# Substitutions in a minibinder against a Pyrobaculum MarR regulator

The target was a MarR-family transcriptional regulator from Pyrobaculum.

Target sequence: MDERAVLEKLDKFLHTVRYDGFRVLFVLYFVNQRIKWADFIDTLDYGYLGSSFYMAALRLEKLGLVQRKRLDIKTFVRITDKGRKLVECLMPYVTEQ

Starting binder sequence: MSEKEFIEEYKEILKEFVKDEEEVDPAESALDFARKTGGKKDVIKVAEVLLEAIEAGAKEDGLLTEEVIKELREKIEKLIEELKQ

Backbone model:
Amino acid sequence: MDERAVLEKLDKFLHTVRYDGFRVLFVLYFVNQRIKWADFIDTLDYGYLGSSFYMAALRLEKLGLVQRKRLDIKTFVRITDKGRKLVECLMPYVTEQ
Amino acid sequence: MSEKEFIEEYKEILKEFVKDEEEVDPAESALDFARKTGGKKDVIKVAEVLLEAIEAGAKEDGLLTEEVIKELREKIEKLIEELKQ
């Protein structure tokens, strides 16, 4: 399934929930590997609101759904196994909208 | 117990273990999403996944003791059983 198509359906759904963290979580799910934060932000392409998405990622990390790691001067981010499980629970509801 | 009441109680329990109310917003949103688009079974499944994730994160961070994590688990599991009734 195309990442863009799922994210467009998710955006339509999020009008009722208003949580940017689902967008972050779903994009990291499709990336499915550790990625530099800067590259991840470029992938989101919803205007440059890095501080908002940074806070969303921080909150997801506090819940164990995302992991952030600093290596040298760069920050890397990835979805955890538990984060993947949550996305998989939610995916049918997003795609059937 | 209604699913809305369950979600409010779940949120209140999490607030006891996280110090920032904003940190419970993702959990509340996921549960409410499951309630609106599914039903009781889906809310329960999301609640269980969230609990496992929170416990794993807390253990990895070392911010909460094993005793506190166990208390969180017991409260959430009891609440889930109440919803199943």
């Amino acid at each position: 399934m195309d990442e863009r198509a799922v994210l467009e359906k998710l955006d339509k759904f999020l009008h009722t929930v208003r949580y940017d963290g689902f967008r972050v979580l779903f994009v990291l799910y499709f990336v499915n590997q550790r990625i530099k934060w800067a590259d991840f932000i470029d992938t989101l392409d919803y205007g440059y609101l890095g501080s908002s998405f940074y806070m969303a990622a921080l909150r997801l990390e506090k819940l164990g759904l995302v992991q952030r790691k600093r290596l040298d001067i760069k920050t890397f981010v990835r979805i955890t196994d538990k984060g993947r499980k949550l996305v998989e629970c939610l995916m049918p509801y997003v795609t059937e909208q | 117990m209604s699913e809305k009441e369950f979600i409010e109680e779940y949120k209140e329990i999490l607030k006891e273990f996280v110090k920032d109310e904003e940190e419970v917003d993702p959990a509340e949103s996921a549960l409410d999403f499951a309630r609106k688009t599914g039903g009781k079974k889906d809310v329960i499944k999301v609640a269980e996944v969230l609990l496992e994730a929170i416990e794993a994160g807390a253990k990895e961070d070392g911010l909460l003791t094993e005793e506190v994590i166990k208390e969180l688990r017991e409260k959430i599991e009891k609440l889930i059983e109440e919803l199943k009734q």

All structures and binding outcomes described here were computed predictions, and none came from an assay.

## 1. S29F and A53Y

The S29F/A53Y mutant's predicted affinity for the target decreased sharply from that of the starting design, which remained the running best. Binder S29, in helix 2, had rested against target Y19 and F22, and binder A53, in helix 3, against target L65 and K82. The mutant could not be placed reliably on the target. Aromatic rings may have been too bulky for these sites, though the two effects were not separated.

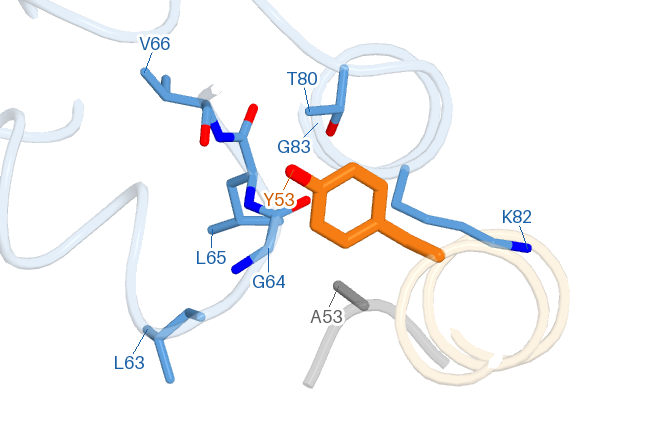
A53Y overlaid on the starting pose near target L63, L65 and K82, with the old side chain gray, the new one orange and target residues blue. The close-ups each come from a single predicted structure, whose polar contacts are dashed; the discussion ignores those that don't recur across predictions.

## 2. I54Y

When introduced into this binder, I54Y severely impaired predicted binding. Binder I54, in helix 3, had lain against target L63, and their backbones shared a hydrogen bond. With tyrosine, the binding geometry became uncertain. Tyrosine offers the same backbone groups, so its larger ring possibly prevented the close approach that the bond required.

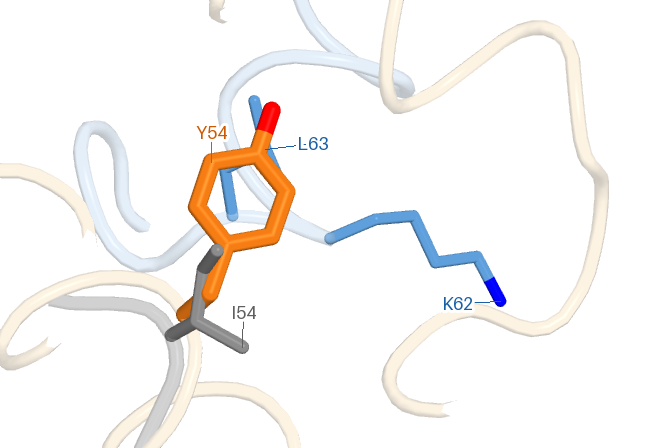
I54Y overlaid on the starting pose beside target K62 and L63.

## 3. P26N

Tried P26N; binding dropped steeply, per model. The binder's proline, in helix 2, had touched target Y19, R59 and L63, whereas the mutant yielded no dependable complex. A polar amide was probably a poor partner for the ring, leucine and arginine stem that the nonpolar proline had covered.

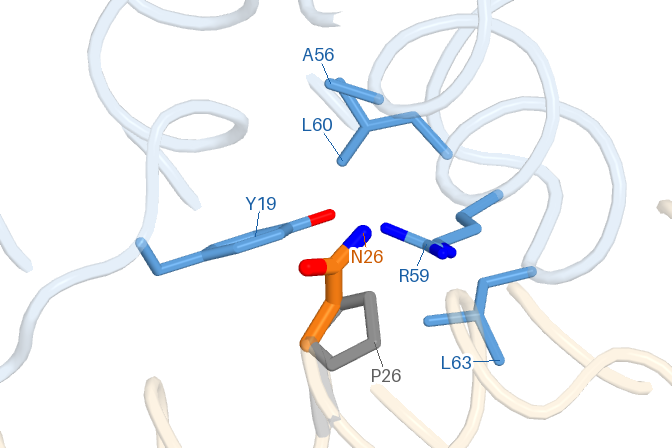
P26N overlaid on the starting pose among target Y19, R59, L60 and L63.

## 4. L50W

Computationally, the binder carrying L50W bound far less favorably than the running best. Binder L50, in helix 3, had only grazed target L86, and no trustworthy arrangement emerged with tryptophan. A light contact need not mean spare room, and the indole may have crowded either the target or the binder's own helices.

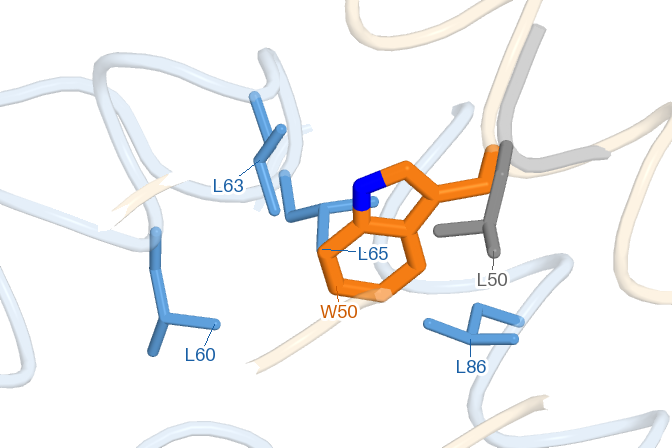
L50W overlaid on the starting pose near target L60, L63, L65 and L86.

## 5. F33H and E52D

The F33H/E52D mutant's modelled affinity decreased greatly, and its position on the target was unresolved. Binder F33, in helix 2, had sat among target F13, V17, F22, L90, Y93 and V94. Binder E52, in helix 3, had formed salt bridges with target K82 and K85. Histidine brought polarity to a hydrophobic patch, while aspartate kept the charge but shortened its reach. Either could have caused the loss.

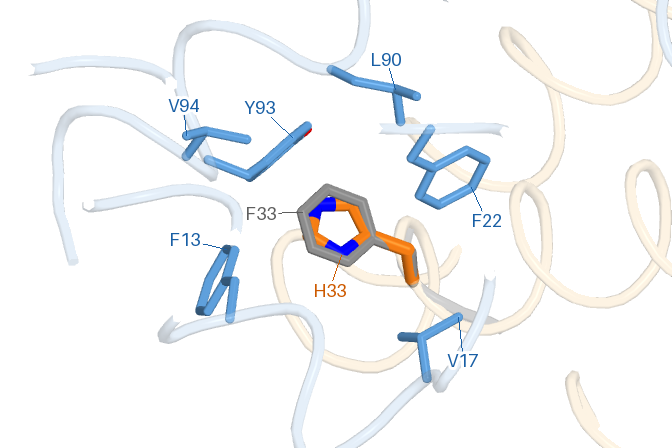
F33H overlaid on the starting pose among target F13, F22, L90 and Y93.

## 6. E52I

Introduced alone, E52I strongly impaired predicted binding and left no credible bound structure. The binder's glutamate had lain along target K82 and paired with the charges of both K82 and K85. Isoleucine could offer nonpolar contact but no salt bridge, suggesting that this site depended on an acid able to reach the lysines.

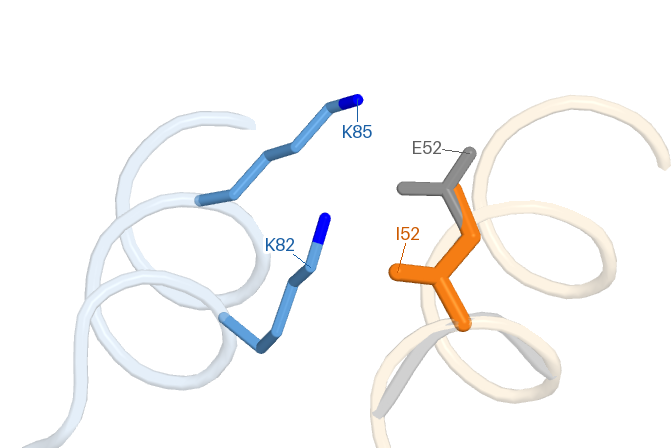
E52I overlaid on the starting pose beside target K82 and K85.

## 7. K45R and E52R

Tried K45R with E52R; modelled binding dropped heavily, and the new contacts could not be assigned. Binder K45, in helix 3, had touched target C89, and arginine preserved its charge. E52R instead put a positive charge where the binder faced target K82 and K85. Repulsion was a plausible cause, although K45R was not tested separately.

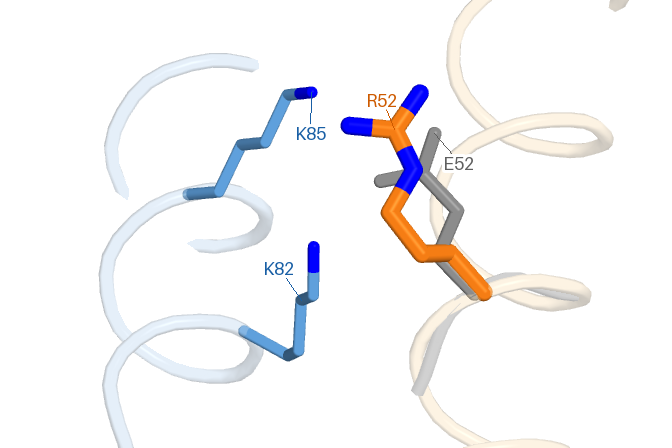
E52R overlaid on the starting pose facing target K82 and K85.

## 8. F33Y and G38F

Computationally, the F33Y/G38F mutant bound much less favorably than the running best, with no well-defined placement. F33Y added a hydroxyl to the binder ring that had nestled among target F13, F22, L90 and their neighbors. G38F put a large ring on helix 2 where glycine had just brushed target Y93. Burying the hydroxyl or losing the small, flexible glycine might each have been costly.

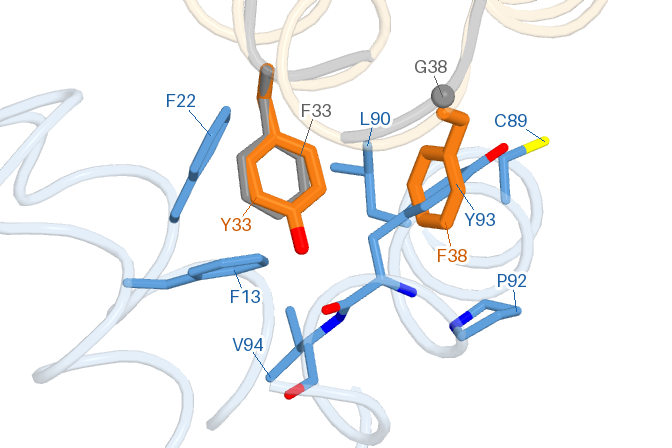
F33Y and G38F overlaid on the starting pose near target F13, F22, L90, P92 and Y93.

## 9. E23Y and E52Q

The E23Y/E52Q mutant's predicted affinity decreased steeply, and its interface was uncertain. Binder E23, in helix 2, had leaned on target K62, so both substitutions removed an acid beside a target lysine. Glutamine kept roughly the shape of binder E52 but could not form its salt bridges to target K82 and K85. This fitted a role for charge without isolating it.

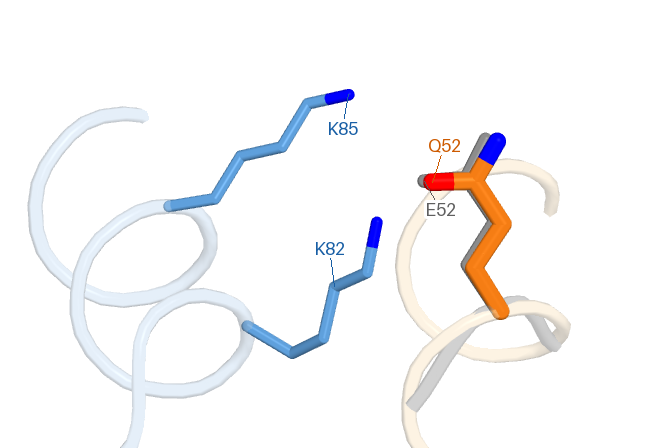
E52Q overlaid on the starting pose next to target K82 and K85.

## 10. F33W

When introduced into this binder, F33W greatly impaired computed binding, and no reliable complex was obtained. Tryptophan is aromatic and largely hydrophobic, like the phenylalanine it replaced. The hollow lined by target F13, F22, L90 and Y93 therefore seemed to restrict side-chain size or shape.

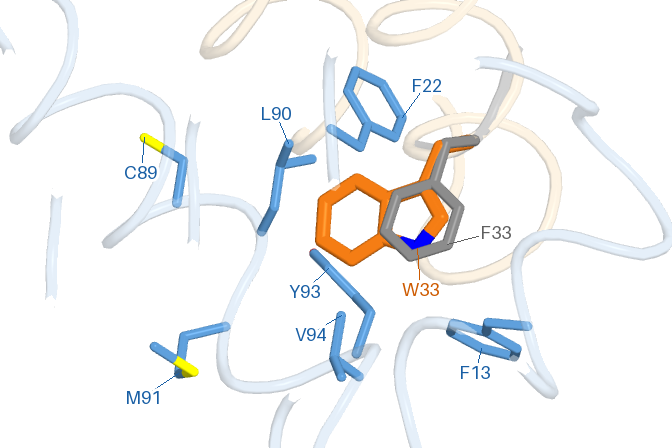
F33W overlaid on the starting pose among target F13, F22, L90, Y93 and V94.

## 11. P26F

Tried P26F; binding rose sharply, per model, and this mutant became the running best. Whereas proline had met target Y19, R59 and L63, phenylalanine reached target G21, F22, L60, L63, L65 and L86. The ring probably filled a leucine-rich pocket that proline was too short to occupy. Removing proline may also have steadied helix 2.

Nearby contacts shifted as well. Binder D20 gained a salt bridge to target R59 as binder E22 lost one, and binder E23 settled against target R59 and L63. Binder F33 lost contact with target V17 and F22.

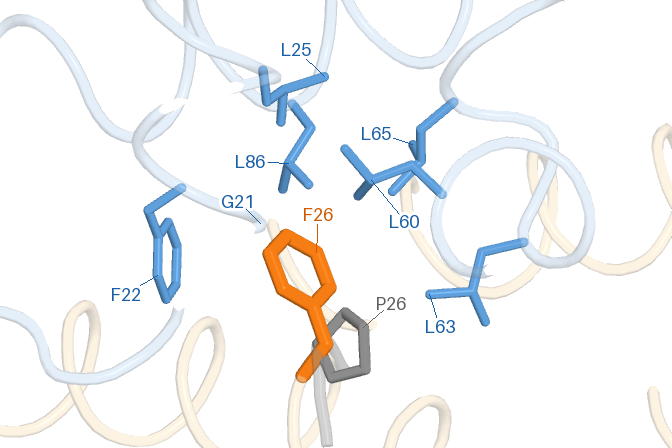
P26F among target G21, F22, L25, L60, L63, L65 and L86.

## 12. V49W

Computationally, the binder carrying V49W bound far less favorably than the running best, which now contained P26F. Binder V49, in helix 3, had fitted against target K85 and L86. The mutant had no dependable orientation, perhaps because an indole in place of the compact valine held the facing helices apart.

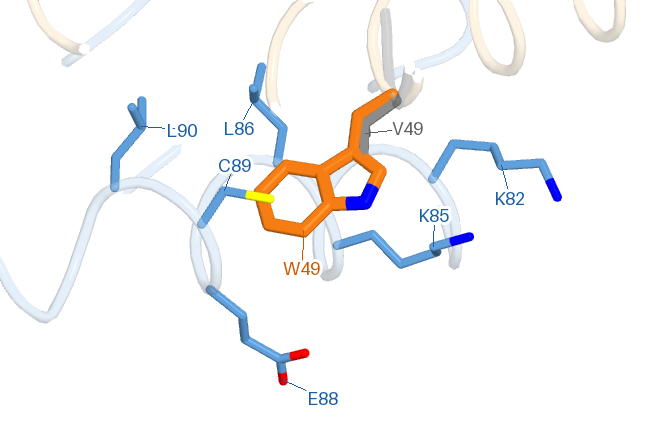
V49W overlaid on the earlier pose near target K85, L86 and C89.

## 13. D20Y and F33M

The D20Y/F33M mutant's predicted affinity increased, and both substitutions were carried forward. In a binder loop, D20Y gave up the salt bridge to target R59 and made no lasting contact in return. Binder M33 kept phenylalanine's contacts with target F13 and L90, lost Y93 and V94, and reached F22. Elsewhere, binder A34 met target Y93, and binder L50 closed onto target L86. Flexible, nonpolar methionine may have adapted to the hollow better than a rigid ring, but its contribution was not separated from that of D20Y.

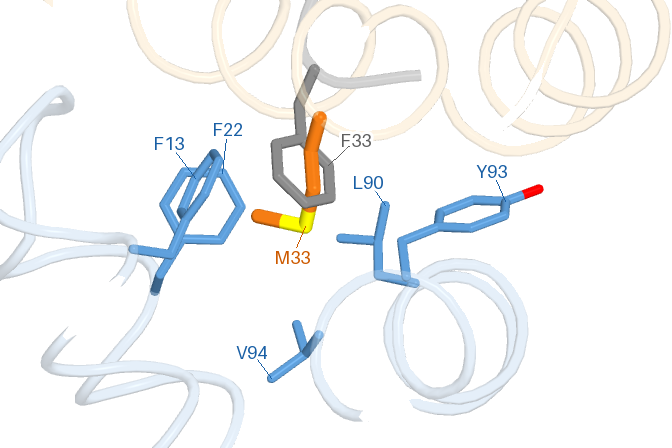
F33M among target F13, F22, L90, Y93 and V94.

## 14. E22A and E52F

Introduced together, E22A and E52F severely impaired predicted binding and left the complex undetermined. In the running best, binder E22 in helix 2 had again formed a salt bridge with target R59, while binder E52 paired with target K82 and K85. Neither replacement was charged, so the mutant probably lost electrostatic support on both helices.

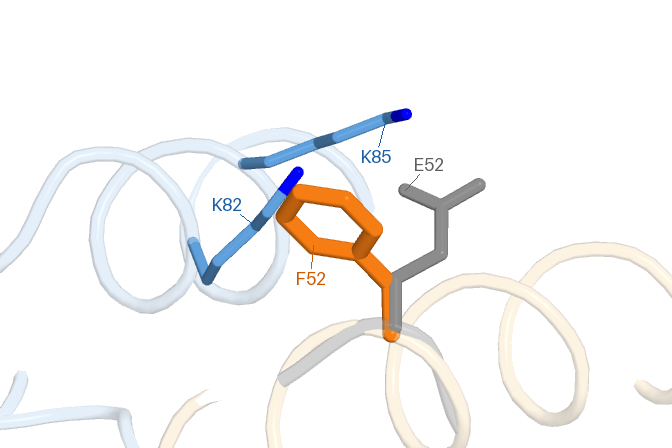
E52F overlaid on the earlier pose beside target K82 and K85.

## 15. F26Q and G57H

Tried F26Q with G57H; computed binding dropped a long way, and no convincing placement remained. Glutamine put a polar amide where binder F26 had met target F22, L60, L63, L65 and L86. In helix 3, histidine added bulk where binder G57 had skimmed target G64. Losing the buried ring was a likely cause, though crowding by the histidine could have contributed.

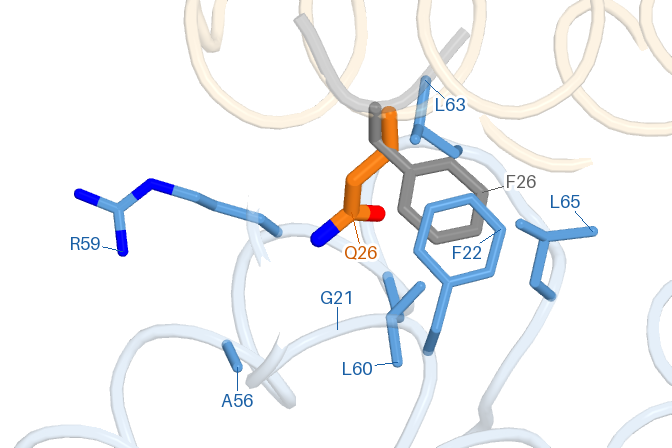
F26Q overlaid on the earlier pose among target F22, L60, L63 and L65.

## 16. L50S and E52I

Computationally, the L50S/E52I mutant bound much less favorably than the running best, and its contacts were unresolved. Small, polar serine was unlikely to preserve the hydrophobic contact between binder L50 and target L86. E52I removed the charge that paired with target K82 and K85. Since that substitution had been damaging alone in the starting design, the cost of L50S remained unknown.

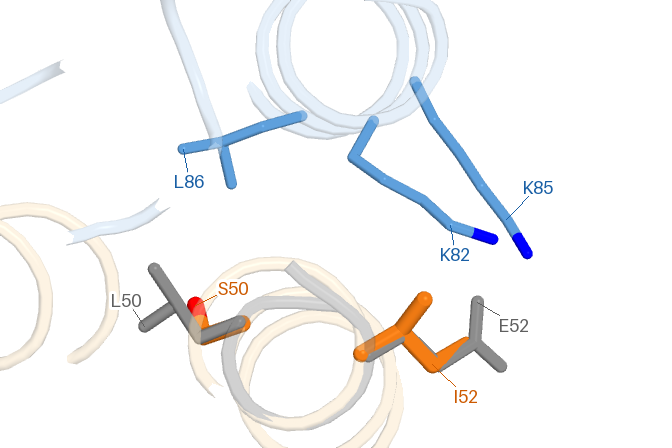
E52I and L50S overlaid on the earlier pose near target K82, K85 and L86.

## 17. V43L and K78S

The V43L/K78S mutant's modelled affinity increased, making it the running best. Neither binder position, 43 in helix 3 or 78 in helix 4, touched the target consistently before or after. Elsewhere, binder D25 and S29 gained contact with target Y19. Target Y93 met binder K36 while parting from binder A34 and D42, losing its hydrogen bond to the latter. A small adjustment of the binder's helices was possible, but the contacts did not directly explain the gain.

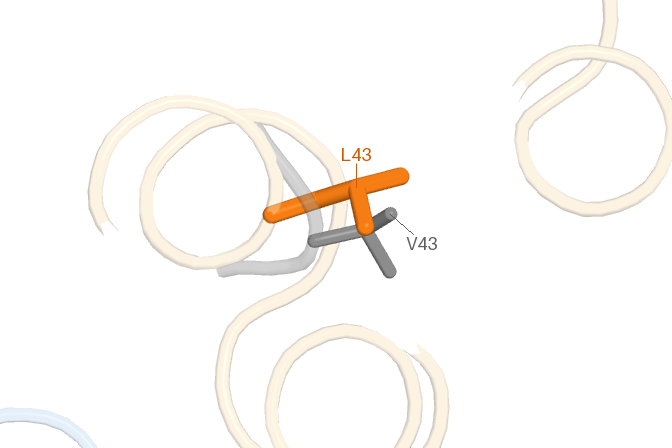
V43L in the binder, with no target residue close enough to be drawn.

## 18. A34M

When introduced into this binder, A34M greatly impaired predicted binding and was not kept. The alanine, in helix 2, had scarcely reached target L90, whereas methionine lay against both L90 and Y93. Binder T37 gained contact with target F13, and binder D42 recovered its hydrogen bond to target Y93. However, binder M33 and K36 lost target Y93, and binder D25 lost target Y19. The longer side chain may have made its contacts at the expense of more useful ones.

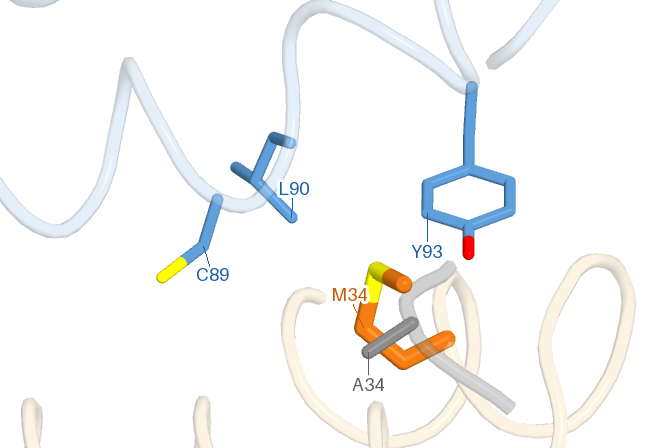
A34M beside target C89, L90 and Y93.

## The final design and what the target favored

Mutant 17 was the best overall. It carried D20Y, P26F, F33M, V43L and K78S, had a confidently modelled interface, and was predicted to bind far better than the starting design.

Final binder sequence: MSEKEFIEEYKEILKEFVKYEEEVDFAESALDMARKTGGKKDLIKVAEVLLEAIEAGAKEDGLLTEEVIKELREKIESLIEELKQ

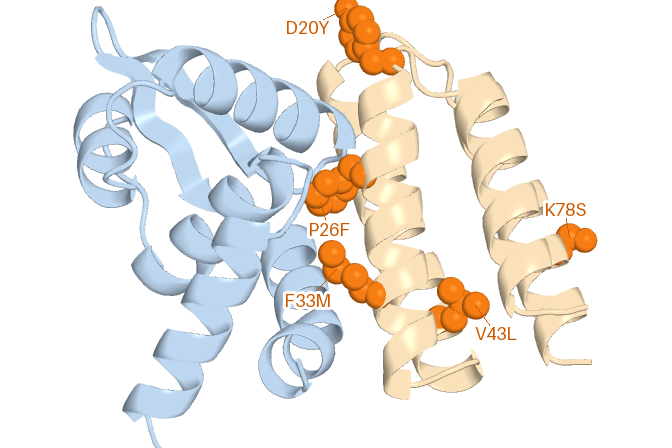
The whole final complex, with the target pale blue, the binder pale orange and the side chains that differ from the start as orange spheres.

The predictions favored a hydrophobic interface carried by binder helices 2 and 3. The clearest preference was for phenylalanine at binder position 26, against target F22, L60, L63, L65 and L86. Position 33 suited a moderately sized nonpolar side chain, methionine or phenylalanine, facing target F13, L90 and Y93. Mutants with polar amides at 26, or with histidine, tyrosine or tryptophan at 33, fared poorly, although only P26N and F33W were tested alone.

Glutamate was favored at binder position 52, beside target K82 and K85. Every mutant that replaced it ranked far lower, although the final model showed it resting against target K82 without the earlier salt bridges.

Around these positions, the predictions favored keeping compact or aliphatic side chains. Enlarging binder A34, V49, L50 or I54 was costly in each single mutant, and paired substitutions suggested the same, less firmly, for S29, G38, A53 and G57. Overall, they favored filling the leucine-rich pocket and keeping an acid beside the target's lysines, while avoiding extra bulk where the two surfaces already met.